A binder for this site had to solve two chemical problems at once. The target, a lipocalin-like domain-containing protein from Acetobacteraceae, presented a largely hydrophobic helix to be covered, along with polar loops and a partly charged strand surface, where displacing water costs energy unless other partners replace it.

Target sequence: MQRRIMPALAVSAVILGLALPGDEAVAQTARDLVGTWTAVSITTGQGSNQVDLFGPNPRGILILGADGRYVWVAMRRELPVFASNVRTRGTPEENTAIVQGSLAQFGTYTVDEANRTLILRIEASTFPNTAGAEQRRPFTLSGDMLTIANPASSSGQVSQAVWRRAQ

Starting binder, a three-helix miniprotein of 87 residues: SADAAETADLLRRFFRLARKYGDSPAFQRHFRQFLARQAKILRSFLENLAGTDDPLVRRENFRRFQALSRANLRDAVNAAEKELEGR

Predicted structure:
Amino acid sequence: MQRRIMPALAVSAVILGLALPGDEAVAQTARDLVGTWTAVSITTGQGSNQVDLFGPNPRGILILGADGRYVWVAMRRELPVFASNVRTRGTPEENTAIVQGSLAQFGTYTVDEANRTLILRIEASTFPNTAGAEQRRPFTLSGDMLTIANPASSSGQVSQAVWRRAQ
Amino acid sequence: SADAAETADLLRRFFRLARKYGDSPAFQRHFRQFLARQAKILRSFLENLAGTDDPLVRRENFRRFQALSRANLRDAVNAAEKELEGR
């Protein structure tokens, strides 16, 4: 038993490696957020139980307009094509995969710079339970990487989206 | 870095538990749980890595892999110490 545990721990140490230097950039103004951002990761859960909400390599675009409007679209890298080729005639499995595998919403935003928080007023969403809601989303901006959190609701789900500035 | 120092500390503590309690069913359970979670973390990392050639995205994927792996190690060490040593 100990003979297998010690080599396995040694291999684990090599895999874990050294942490990369992290840039702790401070977002200075709302102007730094304006622009187009593409999705890097969208996760839910905490600690070692985090999972990719839309699977690996999600597709997504976040547009934060200078006029205070935003568009947030995210989806799985791969979504099923409908066998019927008619959007309103999916199978139950196809419809479920699209609903669970995508989210689109838009509205307006403001920035609470002192608290590094995006304030989203959701006008419409493909998850309509949030339509009309105001959400406070803490953010961190480090260079061309923008991280936006959605603190846990009463259901205990914490989510986080990492975005990069579009090239 | 602070992250590297924490990882080294957690590894030292886990190796110590392995030396002292390696034949204990409780330690072996915590170690199996750690390995199972680490396999999931590794699979997720490899899937994300395979889907992109973007250097910025690949660097973020690796940073996330390191952070999740450190969290898994921390959880395993803390849980094992609590059960075996009453922390």

All structures and changes in binding described here were computed predictions, and none was measured. Each trial introduced mutations into the running best binder and was judged against it.

## Trial 1: p.Ser44Gln

Binder Ser44, in helix 2, hydrogen-bonded to target Asp52. Replacing it with glutamine was expected to reduce affinity, and the mutation was dropped. No reliable pose emerged, so the cause in this background remained unclear.

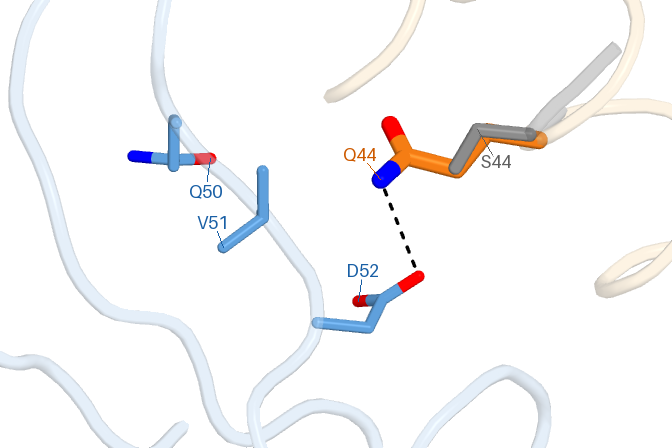
The p.Ser44Gln site, with the old side chain in gray, the new one in orange, and target Gln50, Val51 and Asp52 in blue. In every panel, a dashed line is a polar contact in that particular model; some don't hold up in repeat predictions, and the text doesn't count them.

## Trial 2: p.Asp54Lys

In the loop before helix 3, binder Asp54 formed a salt bridge with target Arg164. Lysine here was expected to reduce affinity and was rejected. The complex could not be modelled with confidence, but swapping an attractive charge pair for two positive charges was a plausible cause.

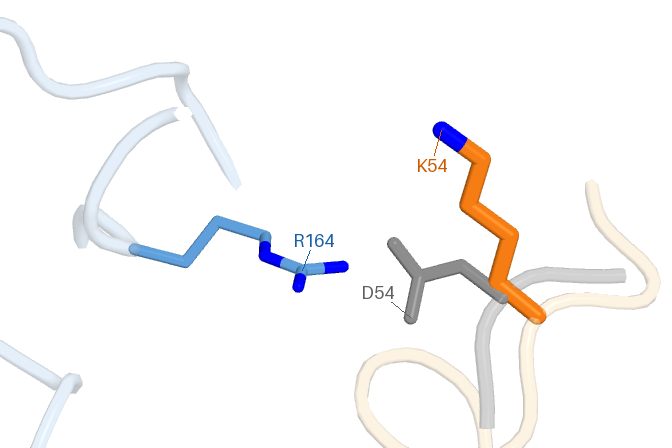
Mutation p.Asp54Lys beside target Arg164, with the variant laid onto the earlier pose.

## Trial 3: p.Arg37Phe

Binder Arg37, in helix 2, only grazed target Ser48. With phenylalanine, expected affinity fell, so arginine stayed. The variant's placement was uncertain, though an aromatic ring may have been a poor partner for this polar loop.

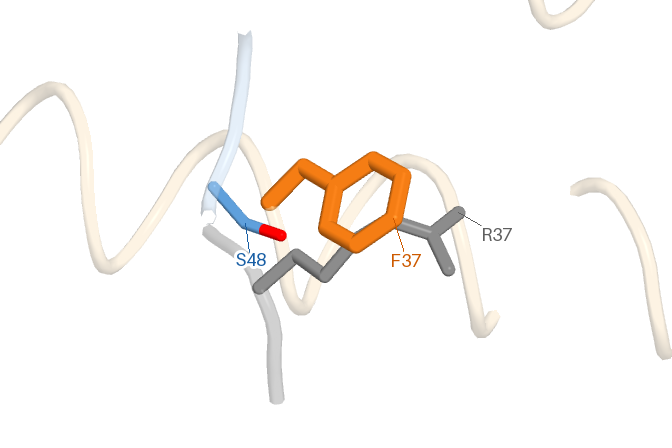
Mutation p.Arg37Phe with target Ser48.

## Trial 4: p.Phe65Tyr

Binder Phe65, in helix 3, rested against target Ile15. Adding a hydroxyl was expected to leave affinity about the same, and the running best stood. The pose shifted: Tyr65 just reached target Ala13, while binder Thr7, Leu11 and Phe14 lost their packing on the target helix. The contacts did not explain why this cost so little.

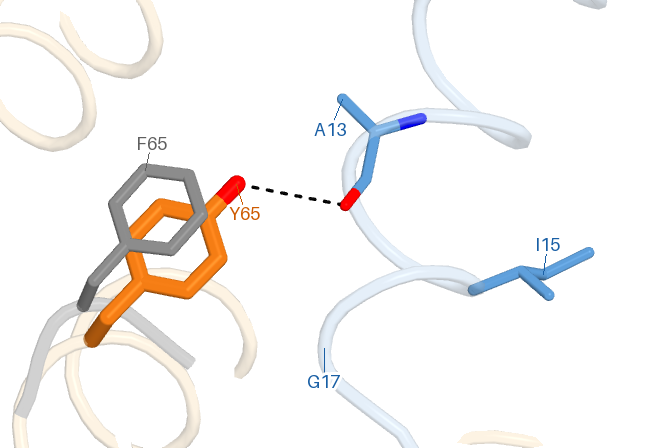
Mutation p.Phe65Tyr with target Ala13, Ile15 and Gly17.

## Trial 5: p.Asp75Glu

Binder Asp75, in helix 3, hydrogen-bonded to target Ser48. Lengthening it to glutamate was expected to enhance affinity, and this variant became the running best. Glu75 bonded to both the side chain and the backbone of Ser48, although binder Phe62 lost contact with target Leu20. The extra methylene probably brought the carboxylate within better reach of the loop.

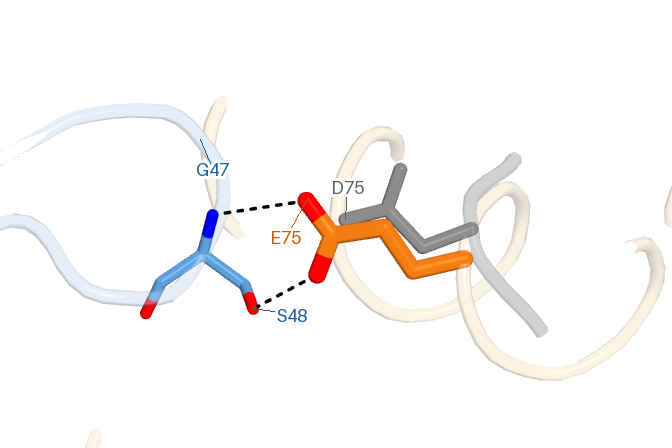
Mutation p.Asp75Glu with target Gly47 and Ser48.

## Trial 6: p.Arg37Gln

Binder Arg37 now brushed target Ser48 and Asn49. Glutamine was expected to enhance affinity and was carried forward. Gln37 hydrogen-bonded to the Ser48 backbone and to Asn49, while binder Asp54 lost its packing against target Arg164. An amide can both donate and accept hydrogen bonds, which likely suited this loop better than either arginine or phenylalanine did.

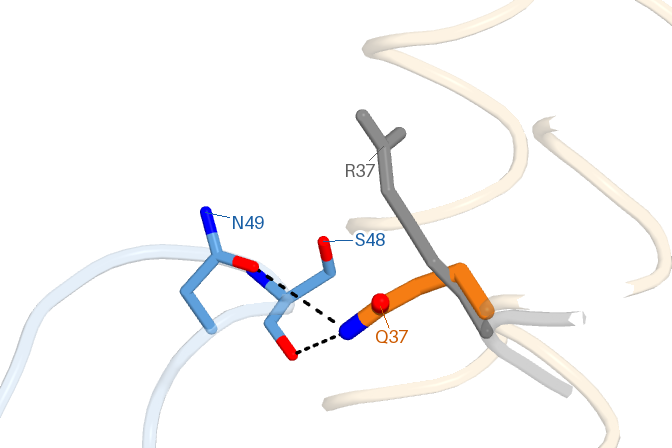
Mutation p.Arg37Gln with target Ser48 and Asn49.

## Trial 7: p.Gly51Met and p.Glu75Asp

Binder Gly51, in helix 2, lightly touched target Asn57, and binder Glu75 held the backbone and side chain of target Ser48. Together, the mutations were expected to reduce affinity greatly, and both were discarded. No dependable pose was obtained. Added bulk at position 51 or shorter reach at 75 might have contributed, but this trial could not separate them.

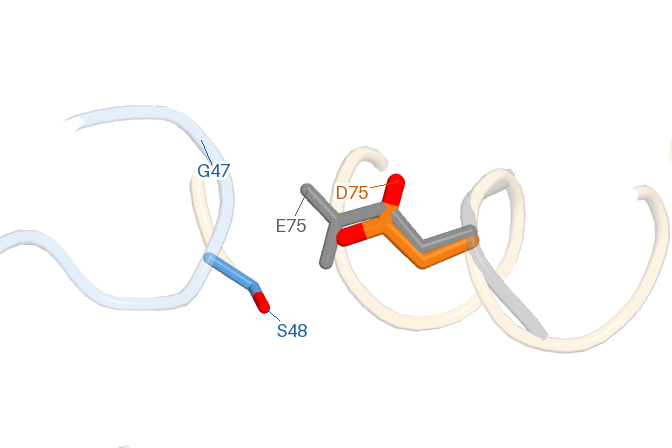
Mutation p.Glu75Asp with target Gly47 and Ser48, the variant superimposed on the earlier pose.

## Trial 8: p.Asn48Val

Binder Asn48, in helix 2, lay against target Pro56 and hydrogen-bonded to target Asp52 and Asn57. A reduction in affinity was expected with valine, so asparagine remained. Val48 kept the Pro56 packing and the bond from its own backbone to Asn57, but the side-chain bonds to Asp52 and the Asn57 backbone disappeared. Elsewhere, binder Glu47 lost its backbone bond to Asn57, and binder Asp54 regained packing on target Arg164. Loss of the amide was the likeliest cause, since valine offers similar bulk without the polar groups.

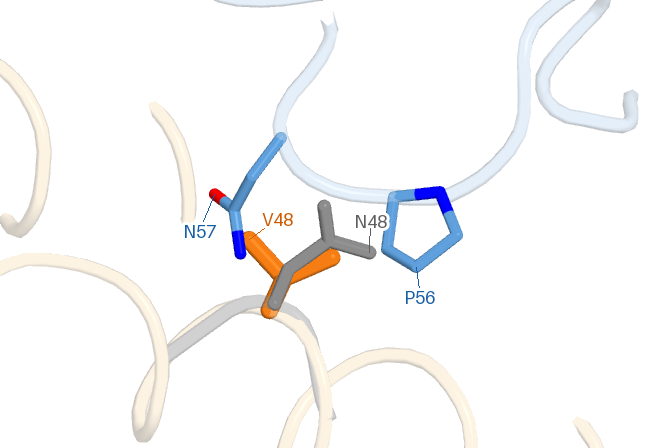
Mutation p.Asn48Val with target Pro56 and Asn57, the old binder laid onto the new pose.

## Trial 9: p.Asn61Tyr

Binder Asn61, in helix 3, had no consistent partner on the target. The change to tyrosine was expected to enhance affinity and joined the running best. Tyr61 packed against target Val40 and hydrogen-bonded to its backbone and to target Asn57. The long ring and its hydroxyl apparently spanned a gap that asparagine could not. Binder Glu47 and Asp54 changed contacts just as in trial 8, so those changes were unlikely to explain the gain.

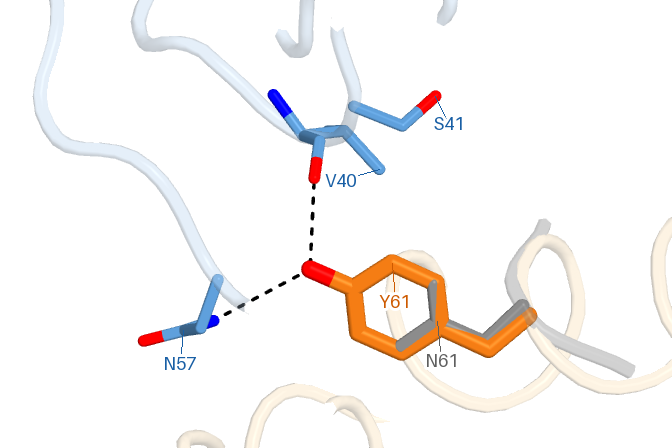
Mutation p.Asn61Tyr with target Val40, Ser41 and Asn57, the old binder laid onto the new pose.

## Trial 10: p.Glu75Asp

Binder Glu75 still bonded to the backbone and side chain of target Ser48. Shortening it, this time as a single mutation, was expected to reduce affinity, and glutamate was retained. Asp75 scarcely reached Ser48, and binder Gln37 lost its bond to target Asn49. As in trial 5, length seemed to matter when charge was held constant.

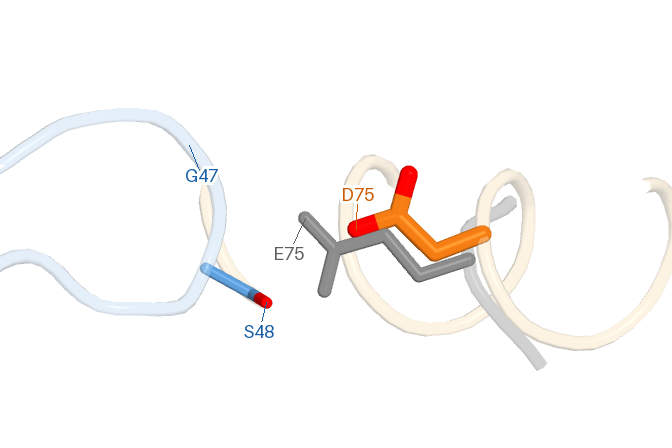
Mutation p.Glu75Asp with target Gly47 and Ser48.

## Trial 11: p.Leu68Arg

Binder Leu68, in helix 3, leaned on target Gln50. Arginine was expected to reduce affinity and was not kept. Arg68 preserved that packing and bonded to the backbones of target Ser48 and Gln50, while binder Gln37 and Arg64 gained bonds to Ser48 and Gln50, respectively. However, binder Asn48 lost its bond to target Asp52. That loss, or the cost of stripping water from arginine, may have outweighed the added hydrogen bonds.

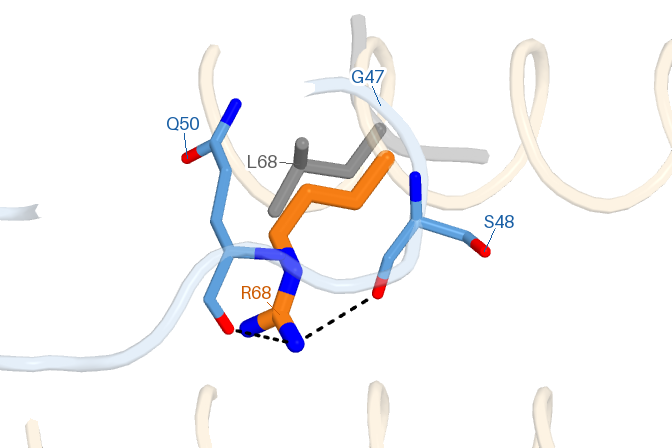
Mutation p.Leu68Arg with target Gly47, Ser48 and Gln50.

## Trial 12: p.Ile41Val and p.Glu60Ile

Binder Ile41, in helix 2, skimmed target Ser48, while binder Glu60, in helix 3, lay across target Val40, Met145 and Val162. Expected affinity dropped sharply with the pair, which was rejected. No trustworthy pose was available, and neither mutation could be singled out. Branched isoleucine might have fitted the strand surface less well than flexible glutamate, despite the hydrophobic neighbours.

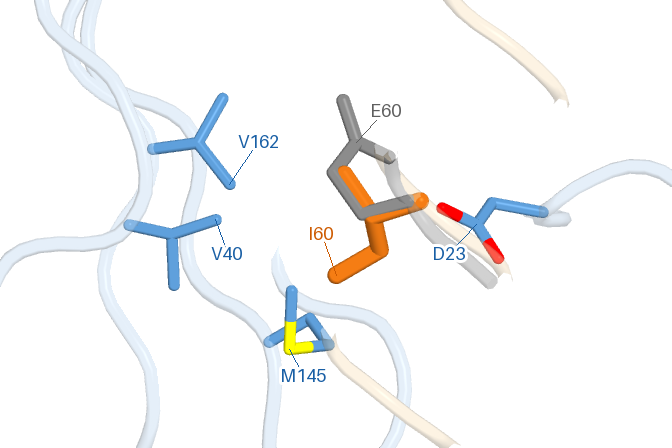
Mutation p.Glu60Ile with target Asp23, Val40, Met145 and Val162, the variant laid onto the earlier pose.

## Trial 13: p.Asp54Asn and p.Phe65Tyr

Binder Asp54 packed and formed a salt bridge with target Arg164, and binder Phe65 sat against target Ile15. The combination was expected to reduce affinity substantially and was abandoned. In a shifted pose, Asn54 met target Val158 and Gln160, while Tyr65 stayed on Ile15. New contacts formed with target Ala10 and Gln46, but binder Gln37 and Ser44 lost their loop hydrogen bonds. Since tyrosine alone had been neutral in an earlier background, the missing salt bridge was the stronger suspect, though unproven.

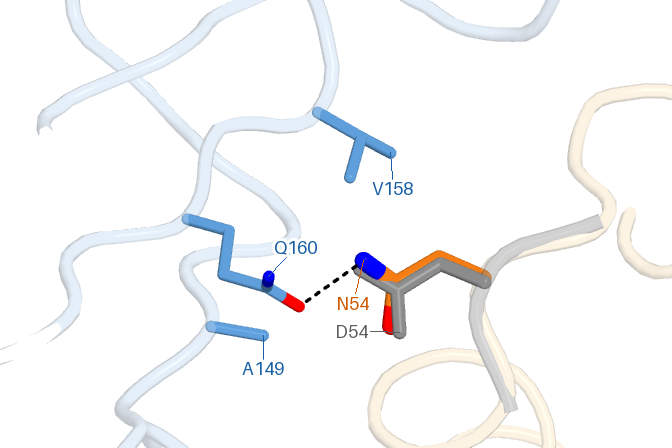
Mutation p.Asp54Asn with target Ala149, Val158 and Gln160, the old binder laid onto the new pose.

## Trial 14: p.Leu73Gln

Binder Leu73, in helix 3, made glancing contact with target Leu16. Little change in affinity was expected from glutamine, and leucine stayed. Gln73 found no stable partner, and binder Thr7 lost its packing on Leu16. Position 73 was probably too peripheral to matter much.

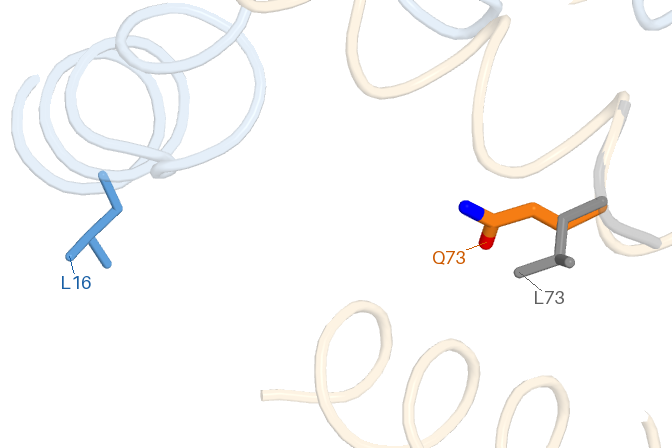
Mutation p.Leu73Gln with target Leu16.

## Trial 15: p.Ser44Gln and p.Leu56Gln

Binder Ser44 hydrogen-bonded to target Asp52, and binder Leu56, in helix 3, rested on target Arg164. The two glutamines together were expected to enhance affinity, and both entered the running best. Gln44 bonded to the backbones of target Gln50 and Asp52 and packed against Val51 between them. Gln56 stayed against Arg164, while binder Asp54 lost its packing there but kept the salt bridge.

The new loop contacts may have helped, yet p.Ser44Gln alone had lowered predicted affinity in trial 1. Its effect could have depended on Gln56 or on the mutations adopted in between, or Gln56 could have supplied the gain itself.

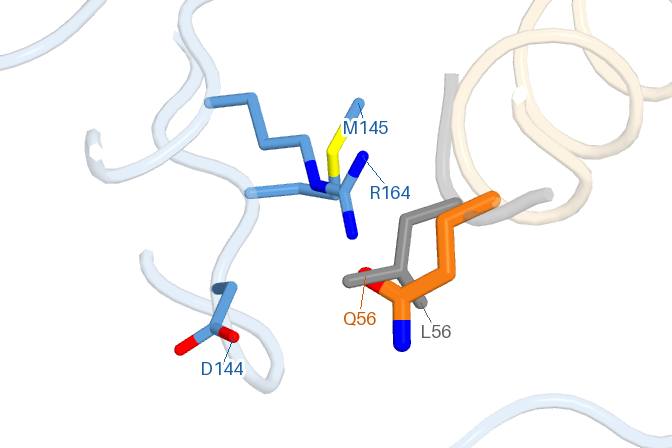
Mutation p.Leu56Gln with target Asp144, Met145 and Arg164.

## Trial 16: p.Phe34His

Binder Phe34, in helix 2, now made only faint contact with target Ser12. Histidine was expected to leave affinity essentially unchanged and was not adopted. His34 touched Ser12 just as lightly, suggesting that neither ring contributed much.

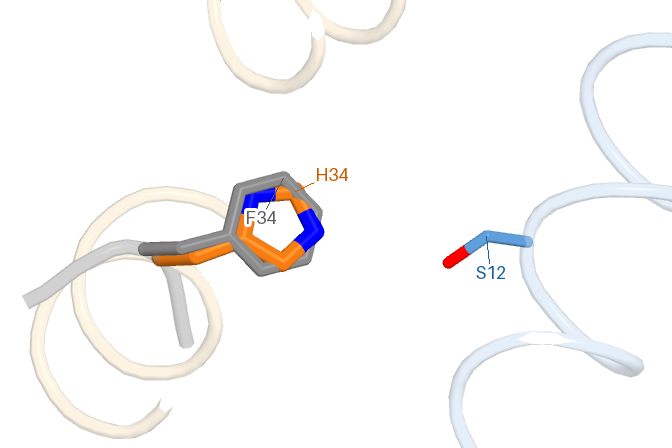
Mutation p.Phe34His with target Ser12.

## Trial 17: p.Phe31Leu

Binder Phe31, in helix 2, covered target Ile5 and Ala8. Expected affinity held about level with leucine, so phenylalanine remained. Leu31 kept only the Ile5 contact, which suggested that a smaller hydrophobic side chain sufficed.

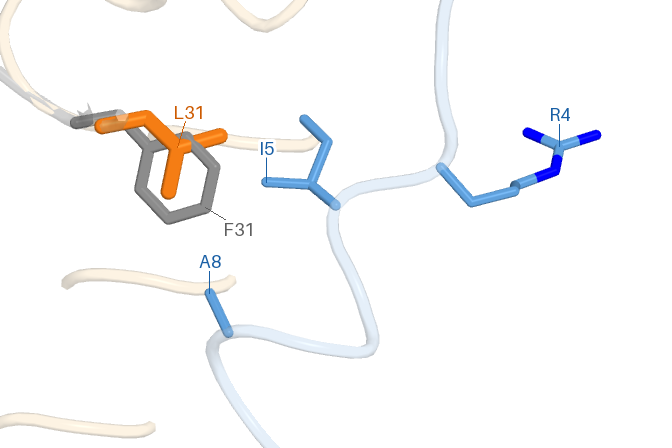
Mutation p.Phe31Leu with target Arg4, Ile5 and Ala8.

## The resulting design

The best design overall came from trial 15 and carried p.Arg37Gln, p.Ser44Gln, p.Leu56Gln, p.Asn61Tyr and p.Asp75Glu. Its interface was modelled with confidence, and its predicted affinity was far higher than that of the starting binder.

Final sequence: SADAAETADLLRRFFRLARKYGDSPAFQRHFRQFLAQQAKILRQFLENLAGTDDPQVRREYFRRFQALSRANLREAVNAAEKELEGR

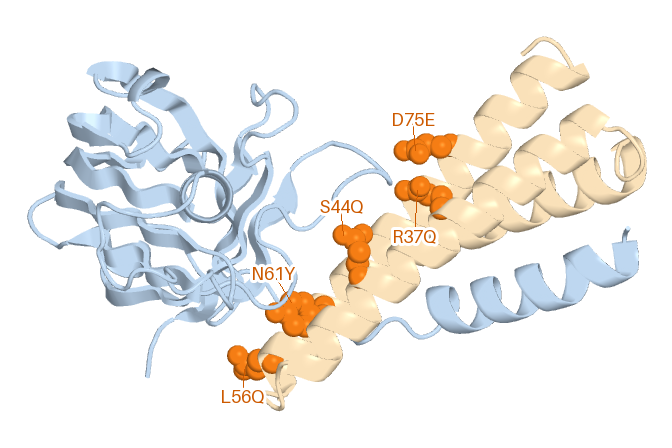
The whole final complex, with the target in pale blue, the binder in pale orange and the side chains that differ from the start as orange spheres.

## What the predictions favored

Against the target's hydrophobic helix, the modelled interface used nonpolar binder residues, including Leu11, Phe14, Phe15, Phe27, Phe31 and Phe65. Single mutations at binder positions 31, 34, 65 and 73 were tolerated but brought no predicted gain.

Along the target loops from Ser48 to Asn57, the predictions favored polar side chains able to reach the backbone: glutamine at binder position 37, asparagine at 48 and glutamate at 75. Glutamine at 44 was favored only in a later background that included Gln56. At the strands, the preferred binder had Tyr61 linking target Val40 and Asn57, Glu60 lying over the hydrophobic patch, and an acidic residue at 54 facing target Arg164.

The predictions argued against reversing the charge at binder position 54, shortening Glu75, placing phenylalanine at 37 or valine at 48, and exchanging Leu68 for arginine, even though that added hydrogen bonds. Binder Val41, Met51, Asn54 and Ile60 appeared only in strongly disfavored pairs, which made them candidates to avoid without establishing their individual effects.